How does a helical binder cover a site lined with aromatic rings while also satisfying the hydroxyls, carboxylate and exposed backbone among them? That is the problem that bacterial peptide methionine sulfoxide reductase, MsrA, poses for an 87-residue minibinder. All structures and changes in binding here are computed, not measured.

The target sequence: MQNIREIYLAGGCFWGVESFMQRIKGVIKAQSGYANGNTDNPSYQEVCAGSGHAEVVKVTYDANQISLAKLLDYFFKVIDPVSINKQGGDIGIQYRTGIYYTDPQDEPVVTAALAQLQTQFDQPLAVENQMLEQYFPAEEYHQEYLVKNPNGYCHIDIQLMNEILKNQ

The starting binder: MTDEELKEFLERVERYIEEVEKKSPEELTEEHLEEFEEYQKEQLEFLSALDENDPEFMDKMPGLKISMAKSAQAKLETKEAIEELEQ

Computed backbone of the complex, before any changes:
Amino acid sequence: MQNIREIYLAGGCFWGVESFMQRIKGVIKAQSGYANGNTDNPSYQEVCAGSGHAEVVKVTYDANQISLAKLLDYFFKVIDPVSINKQGGDIGIQYRTGIYYTDPQDEPVVTAALAQLQTQFDQPLAVENQMLEQYFPAEEYHQEYLVKNPNGYCHIDIQLMNEILKNQ
Amino acid sequence: MTDEELKEFLERVERYIEEVEKKSPEELTEEHLEEFEEYQKEQLEFLSALDENDPEFMDKMPGLKISMAKSAQAKLETKEAIEELEQ
Repeated sequence: MQNIREIYLAGGCFWGVESFMQRIKGVIKAQSGYANGNTDNPSYQEVCAGSGHAEVVKVTYDANQISLAKLLDYFFKVIDPVSINKQGGDIGIQYRTGIYYTDPQDEPVVTAALAQLQTQFDQPLAVENQMLEQYFPAEEYHQEYLVKNPNGYCHIDIQLMNEILKNQ
Repeated sequence: MTDEELKEFLERVERYIEEVEKKSPEELTEEHLEEFEEYQKEQLEFLSALDENDPEFMDKMPGLKISMAKSAQAKLETKEAIEELEQ
């Protein structure tokens, strides 16, 4: 019996975040897109030029196989949660971190996860905690980018991803 | 813009990054930061000019993305080096 849920995760360049999220046991689909910006239906070029959107990955998961809290534990291992508008070599508002939900019942889970994460950092976390306001799927050429281009750019250390996922 | 213009631009940015990376921290200046800012403006201009229907888009767009990431990182490291010596 499946319990299908979704969460939208901003963790820097969505090529790497999509690849990582898709490999987590219990994740059904990871889809790259744009969220919580100032315009509708942005192109990649418009987002890079400052439309205000975050690059996000829409994560569809089976909550009977993996809880939201556990999914967020994986997510936190591949972001710098105190970095403002920067992940790895990617600098810009589109690379800000955030956790965006469509179900208000997820808010207490996200808040608790961030409170626990905050205990590991003296600096305030820069991870946004809010409702999804808008989401637009990214262009097809972005989808499954690292599957289509195995040696392509990834801001996340590939060895780190493999180590994290080896122990699931 | 032409394919040759983009290729020449990306090569120019890469050479500049390599030149800056060879310098000691004492050789780094505000003029280097200004040059990186100018490259960033040009990178956005080239990105905005790319045609998503161009059959070569999937060769050009990732190259430009990589160039933008490398130059932004080099600028940040240059800024940190300058600030560290001013302390």

Each round edits the incumbent, the best binder so far.

What happens with methionine 1 to proline, alanine 69 to serine and alanine 72 to phenylalanine? The methionine has no stable partner, while on helix 3, Ala69 grazes the target's Gly89, Asp90 and Tyr153, and Ala72 rests on its Ile91. Predicted affinity is far lower. No reliable binding arrangement emerges, so contacts cannot tell us which edit is responsible.

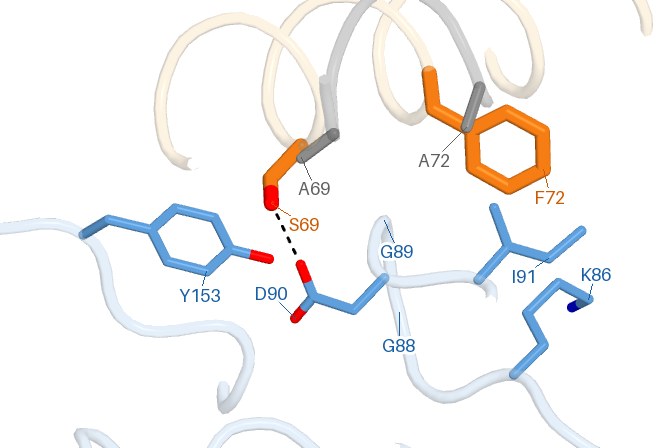
Alanine 69 to serine and alanine 72 to phenylalanine near target Gly89, Asp90 and Ile91, with old side chains gray, new ones orange and target residues blue. Only one of the repeated predictions is pictured each time, with dashes for its possible hydrogen bonds; the text counts only contacts that most of the models share.

How about glutamate 52 to proline with alanine 72 to glutamate? The binder's Glu52, in a loop, lies against and hydrogen-bonds to target Tyr141, near the like charge of target Glu139; the alanine meets target Ile91. The pair gives much lower predicted affinity. The binder cannot be placed with confidence, suggesting that any relief of charge repulsion is outweighed.

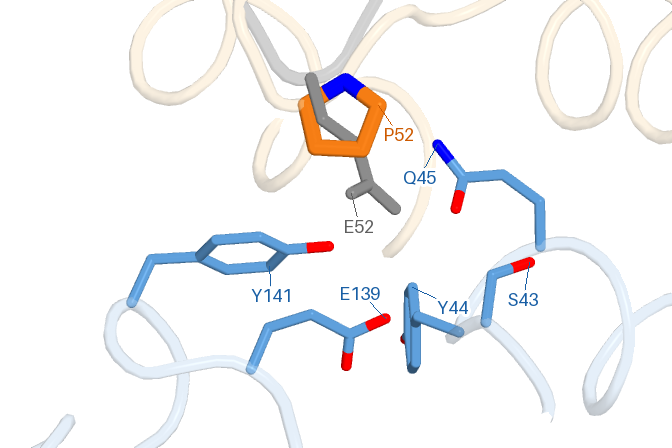
Glutamate 52 to proline, overlaid on the incumbent's pose beside target Glu139 and Tyr141.

What follows from leucine 50 to phenylalanine, phenylalanine 57 to tyrosine and lysine 65 to serine? The leucine has no lasting contact, and Phe57 touches target Tyr141. Lys65 lies against the target's Trp15 and Tyr153, forming a salt bridge to its Asp90 and a hydrogen bond to its Tyr95. Predicted affinity is far lower, with no convincing complex. Serine is probably too short to reach the lysine's partners, though the other edits may contribute.

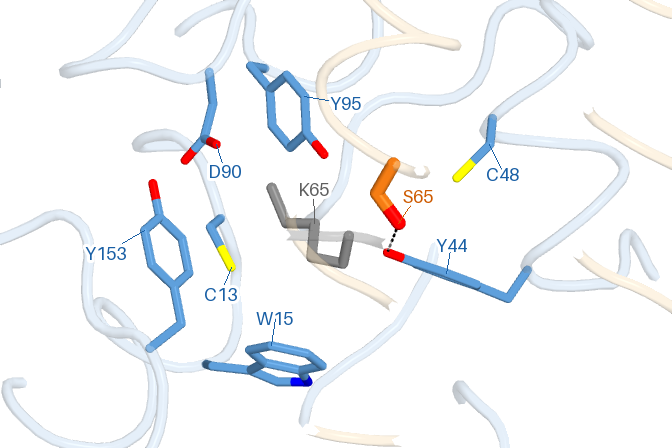
Lysine 65 to serine among target Trp15, Asp90, Tyr95 and Tyr153.

Where do serine 48 to glutamate, glutamate 52 to proline and alanine 72 to tryptophan lead? Ser48, on helix 2, brushes target Gln45; the others meet target Tyr141 and Ile91. They lead to much lower predicted affinity. The binder shifts: Glu48 finds no steady partner, Pro52 and Trp72 only graze target Gln45 and Gly89, and contacts elsewhere with target Cys48, Tyr141 and Tyr145 are lost. A stiffened loop or the bulky indole may unseat it.

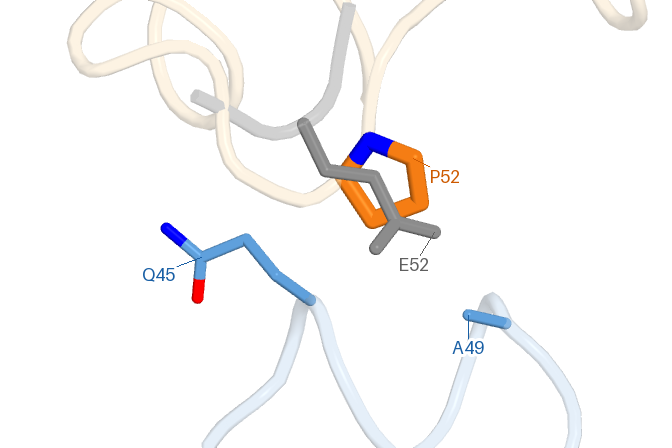
Glutamate 52 to proline near target Gln45 and Ala49, with the incumbent overlaid on the new pose.

What of serine 48 to aspartate and phenylalanine 57 to asparagine, at positions touching target Gln45 and Tyr141? Predicted affinity is lower. Asp48 settles against target Gln45, but Asn57 holds no contact and the binder's Met58 loses target Tyr145. Removing an aromatic contact seems the likelier cost.

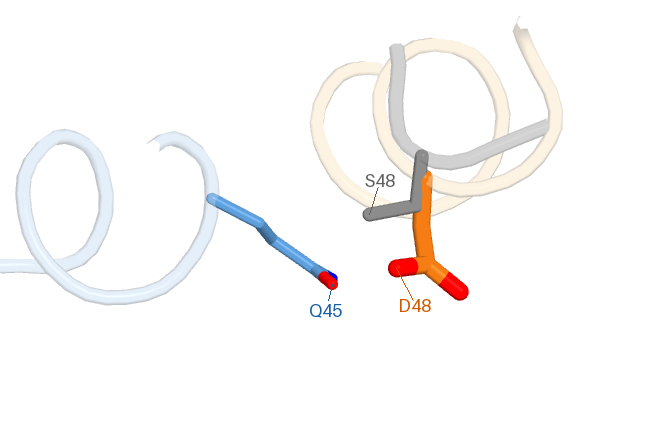
Serine 48 to aspartate beside target Gln45, with the incumbent overlaid on the new pose.

How does the binder take leucine 44 to glutamate, glutamate 52 to glycine and alanine 69 to leucine? Leu44, on helix 2, covers target Cys48 and Ala49, Glu52 meets target Tyr141, and Ala69 skims the target's Asp90 loop. This round ends far lower in predicted affinity, without a dependable pose. Charge on a nonpolar patch, a looser loop and crowding are all possible causes.

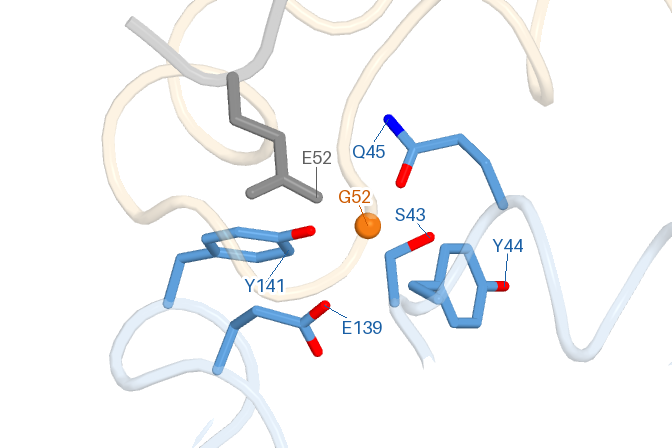
Glutamate 52 to glycine, overlaid on the incumbent's pose near target Glu139 and Tyr141.

What would you expect from glutamate 14 to aspartate, methionine 61 to leucine and lysine 65 to histidine? Glu14, on helix 1, has no regular target partner; Met61 touches target Trp15, Tyr44, Tyr141 and His142; Lys65 pairs with target Asp90. Predicted affinity is higher, and all three edits enter the incumbent. Leu61 rests on target Trp15 and Tyr141, while His65 lies against target Trp15 and Tyr153 and hydrogen-bonds to target Tyr44 and Asp90. The binder's Glu52 also no longer sits close to target Glu139. A polar ring plausibly suits this mixed pocket, but no edit can be credited alone.

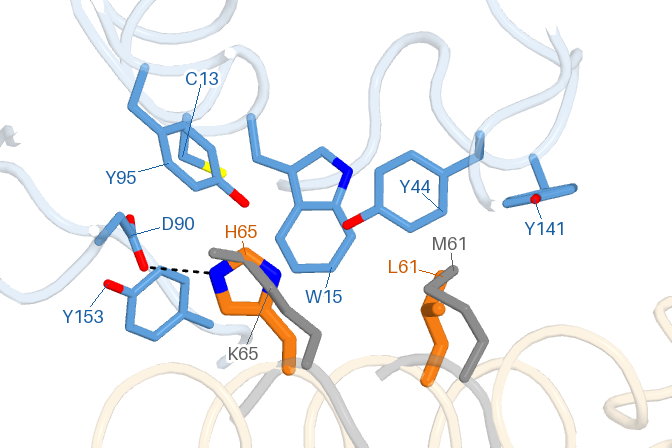
Lysine 65 to histidine and methionine 61 to leucine among target Trp15, Tyr44, Asp90 and Tyr141.

And glutamate 52 to threonine, leucine 61 to alanine and alanine 69 to serine? The first two residues share target Tyr141, the leucine also meets target Trp15, and the alanine grazes target Gly89 and Asp90. Predicted affinity falls far lower, and the binder's placement is uncertain. Alanine at 61 may leave the aromatic surface uncovered.

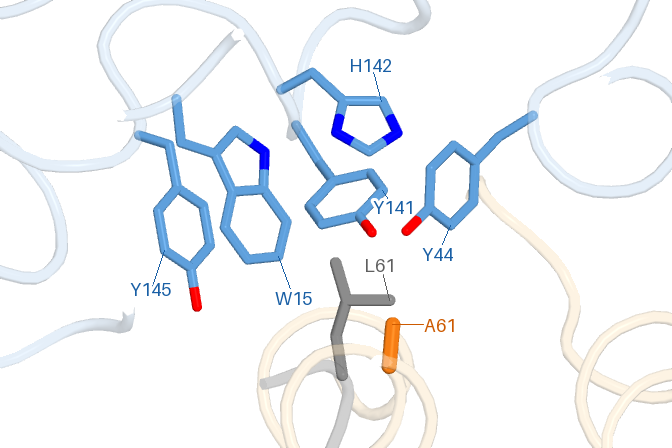
Leucine 61 to alanine facing target Trp15, Tyr44 and Tyr141.

What comes of glutamate 52 to lysine, alanine 69 to glycine and alanine 72 to valine? These sit by target Tyr141, Asp90 and Ile91, respectively. The result is much lower predicted affinity. Lys52 and Val72 keep their partners, but Gly69 has none. Although Leu61 gains target Tyr44, the binder's Pro62 loses target Tyr145 and His65 loses target Trp15. These modest changes hardly explain the drop; glycine may weaken the helix.

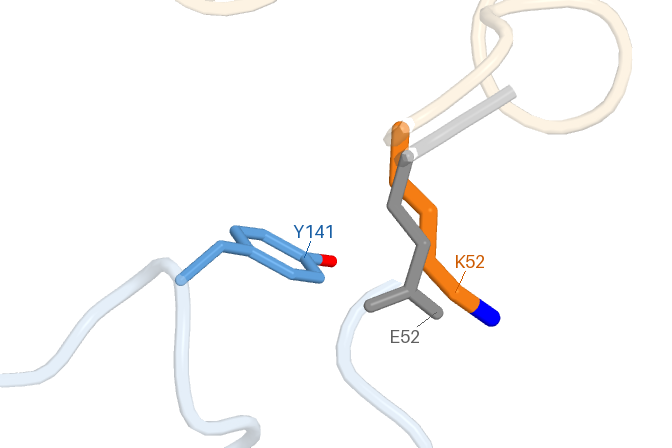
Glutamate 52 to lysine beside target Tyr141.

How do leucine 44 to threonine and histidine 65 to phenylalanine fare? The leucine covers target Cys48 and Ala49, and the histidine bonds to target Tyr44 and Asp90. Predicted affinity is far lower, and no trustworthy complex appears. Phenylalanine keeps a ring but cannot make those hydrogen bonds, while threonine offers less nonpolar surface; either could matter.

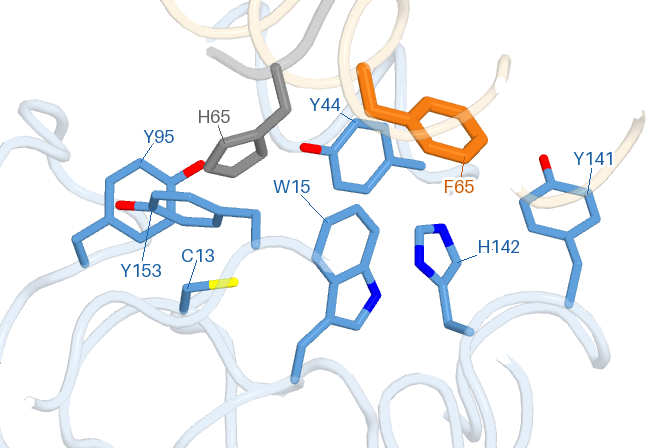
Histidine 65 to phenylalanine among target Trp15, Tyr44, Tyr95 and Tyr153.

What if serine 48 to aspartate comes with alanine 69 to asparagine? Both old residues make only glancing contact, with target Gln45 and with target Gly89 and Asp90. Higher predicted affinity makes this the incumbent. Asp48 leans on target Gln45, and Asn69 hydrogen-bonds to the target's Gly89 backbone, Asp90 and Tyr153. The binder's Gln73 bonds to target Lys86 and Leu61 gains target Tyr44, though Pro62 loses target Tyr145 and His65 loses target Trp15. The added polar contacts probably help, but the two edits are not separated.

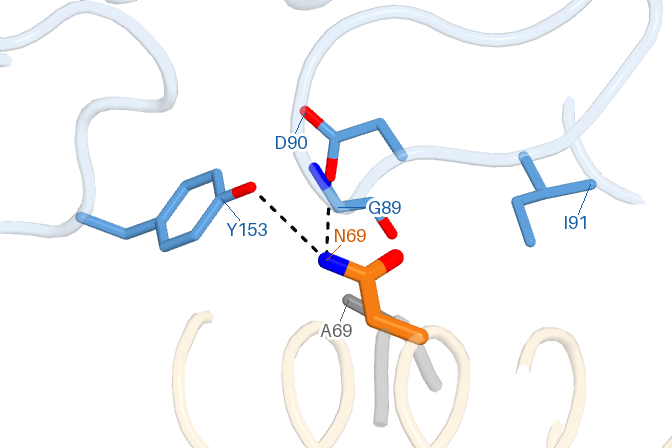
Alanine 69 to asparagine beside target Gly89, Asp90, Ile91 and Tyr153.

Which way do leucine 47 to asparagine, glutamate 52 to leucine and alanine 72 to tyrosine move things? Leu47, on helix 2, spans target Tyr44, Gln45 and Cys48; the others touch target Tyr141 and Ile91. Predicted affinity moves much lower, with no settled pose. Losing the nonpolar cover at 47 is one plausible cause.

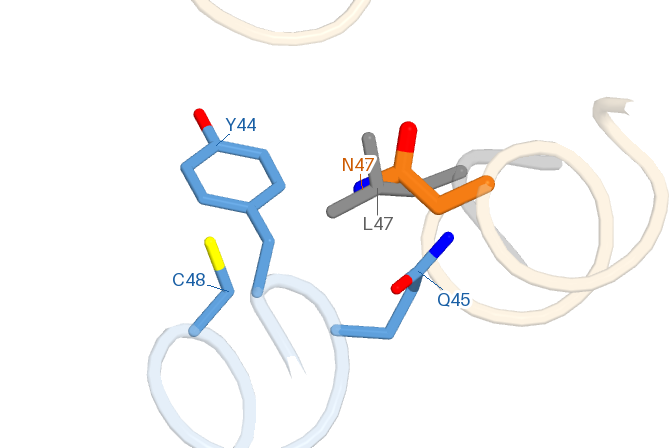
Leucine 47 to asparagine near target Tyr44, Gln45 and Cys48.

What about tyrosine 16 to phenylalanine, alanine 72 to lysine and glutamine 73 to alanine? The tyrosine, on helix 1, has no persistent contact; the other two touch target Ile91, and the glutamine bonds to target Lys86. Predicted affinity comes out higher, and all three edits are kept. Lys72 lies along target Ile91 and hydrogen-bonds to its backbone, while Ala73 merely brushes it. Asn69 trades its bonds to target Gly89 and Tyr153 for that same backbone, and His65 regains target Trp15. Lysine's nonpolar stem and donor tip may suit this spot, though its contribution is not isolated.

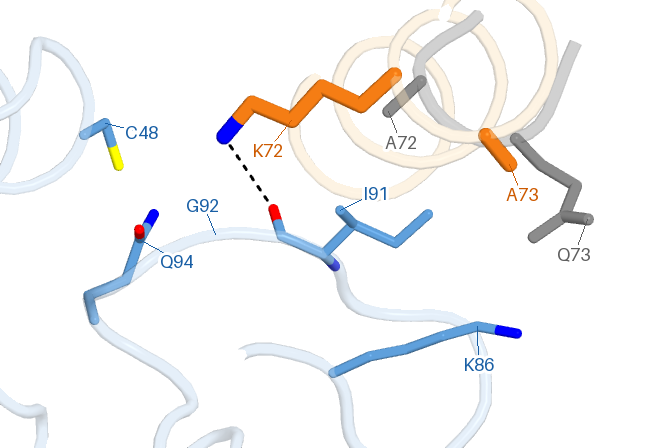
Alanine 72 to lysine and glutamine 73 to alanine near target Lys86, Ile91 and Gln94.

How will leucine 61 to glutamate and alanine 73 to glycine turn out? The leucine nestles among target Trp15, Tyr44 and Tyr141, and the alanine skims target Ile91. Predicted affinity is far lower, with no credible placement. Burying a carboxylate among aromatic rings is probably costly, and glycine may loosen the helix.

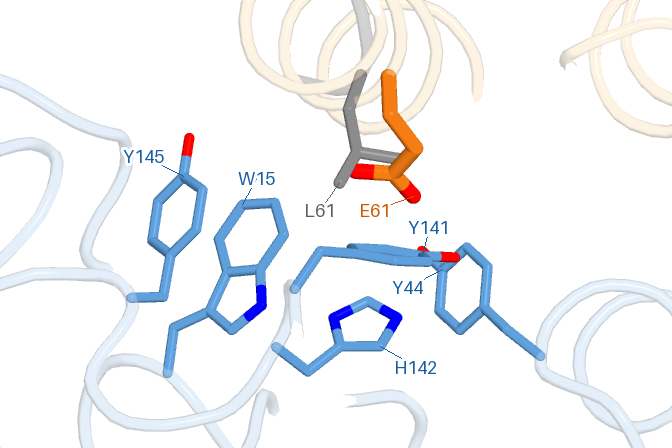
Leucine 61 to glutamate among target Trp15, Tyr44 and Tyr141.

What do histidine 65 to leucine and asparagine 69 to tyrosine bring? Both old residues hydrogen-bond to target Asp90, and they also bond to target Tyr44 and the target's Ile91 backbone, respectively. They bring much lower predicted affinity. No clear pose remains, perhaps because leucine cannot supply those bonds and tyrosine is too large to stand in for asparagine.

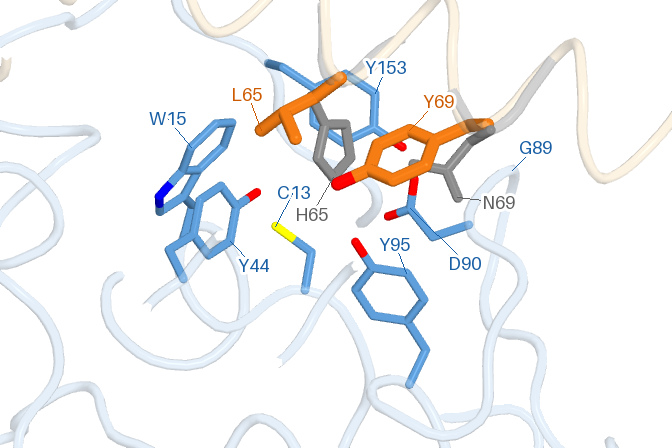
Histidine 65 to leucine and asparagine 69 to tyrosine, overlaid on the incumbent's pose near target Trp15, Tyr44, Asp90 and Tyr153.

The best design overall carries Asp14, Phe16, Asp48, Leu61, His65, Asn69, Lys72 and Ala73. Its predicted affinity is far higher than the starting binder's, and its interface is modelled with confidence.

Its sequence: MTDEELKEFLERVDRFIEEVEKKSPEELTEEHLEEFEEYQKEQLEFLDALDENDPEFMDKLPGLHISMNKSKAAKLETKEAIEELEQ

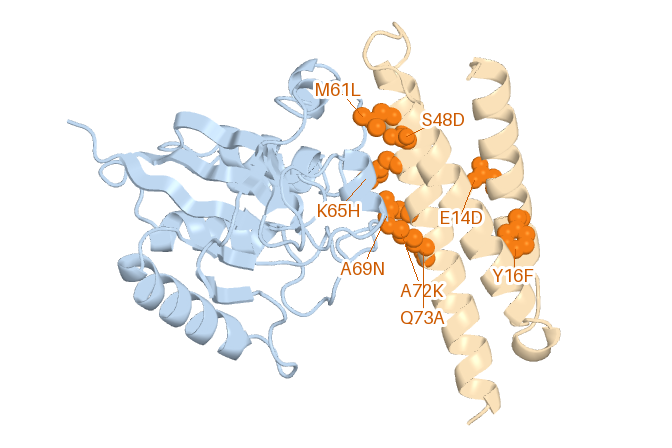
The whole final complex, with the target pale blue, the binder pale orange and side chains that differ from the start as orange spheres.

So what does this target want? On the binder's helix 3, the predictions favor a sizeable nonpolar residue at 61 against target Trp15, Tyr44 and Tyr141, and a hydrogen-bonding ring at 65 reaching target Tyr44 and Asp90. They favor a compact amide at 69 and a long, flexible donor at 72 for the target's loop at Asp90 and Ile91. Around this core, they favor keeping the binder's Leu44 and Leu47 over target Cys48, and its Glu52 and Phe57 against target Tyr141.

They disfavor a tiny or charged residue at 61, a short or purely nonpolar one at 65, aromatic bulk at 69 or 72, polar replacements at 44 or 47, and glycine within helix 3. Because every round combines edits, each preference remains an inference.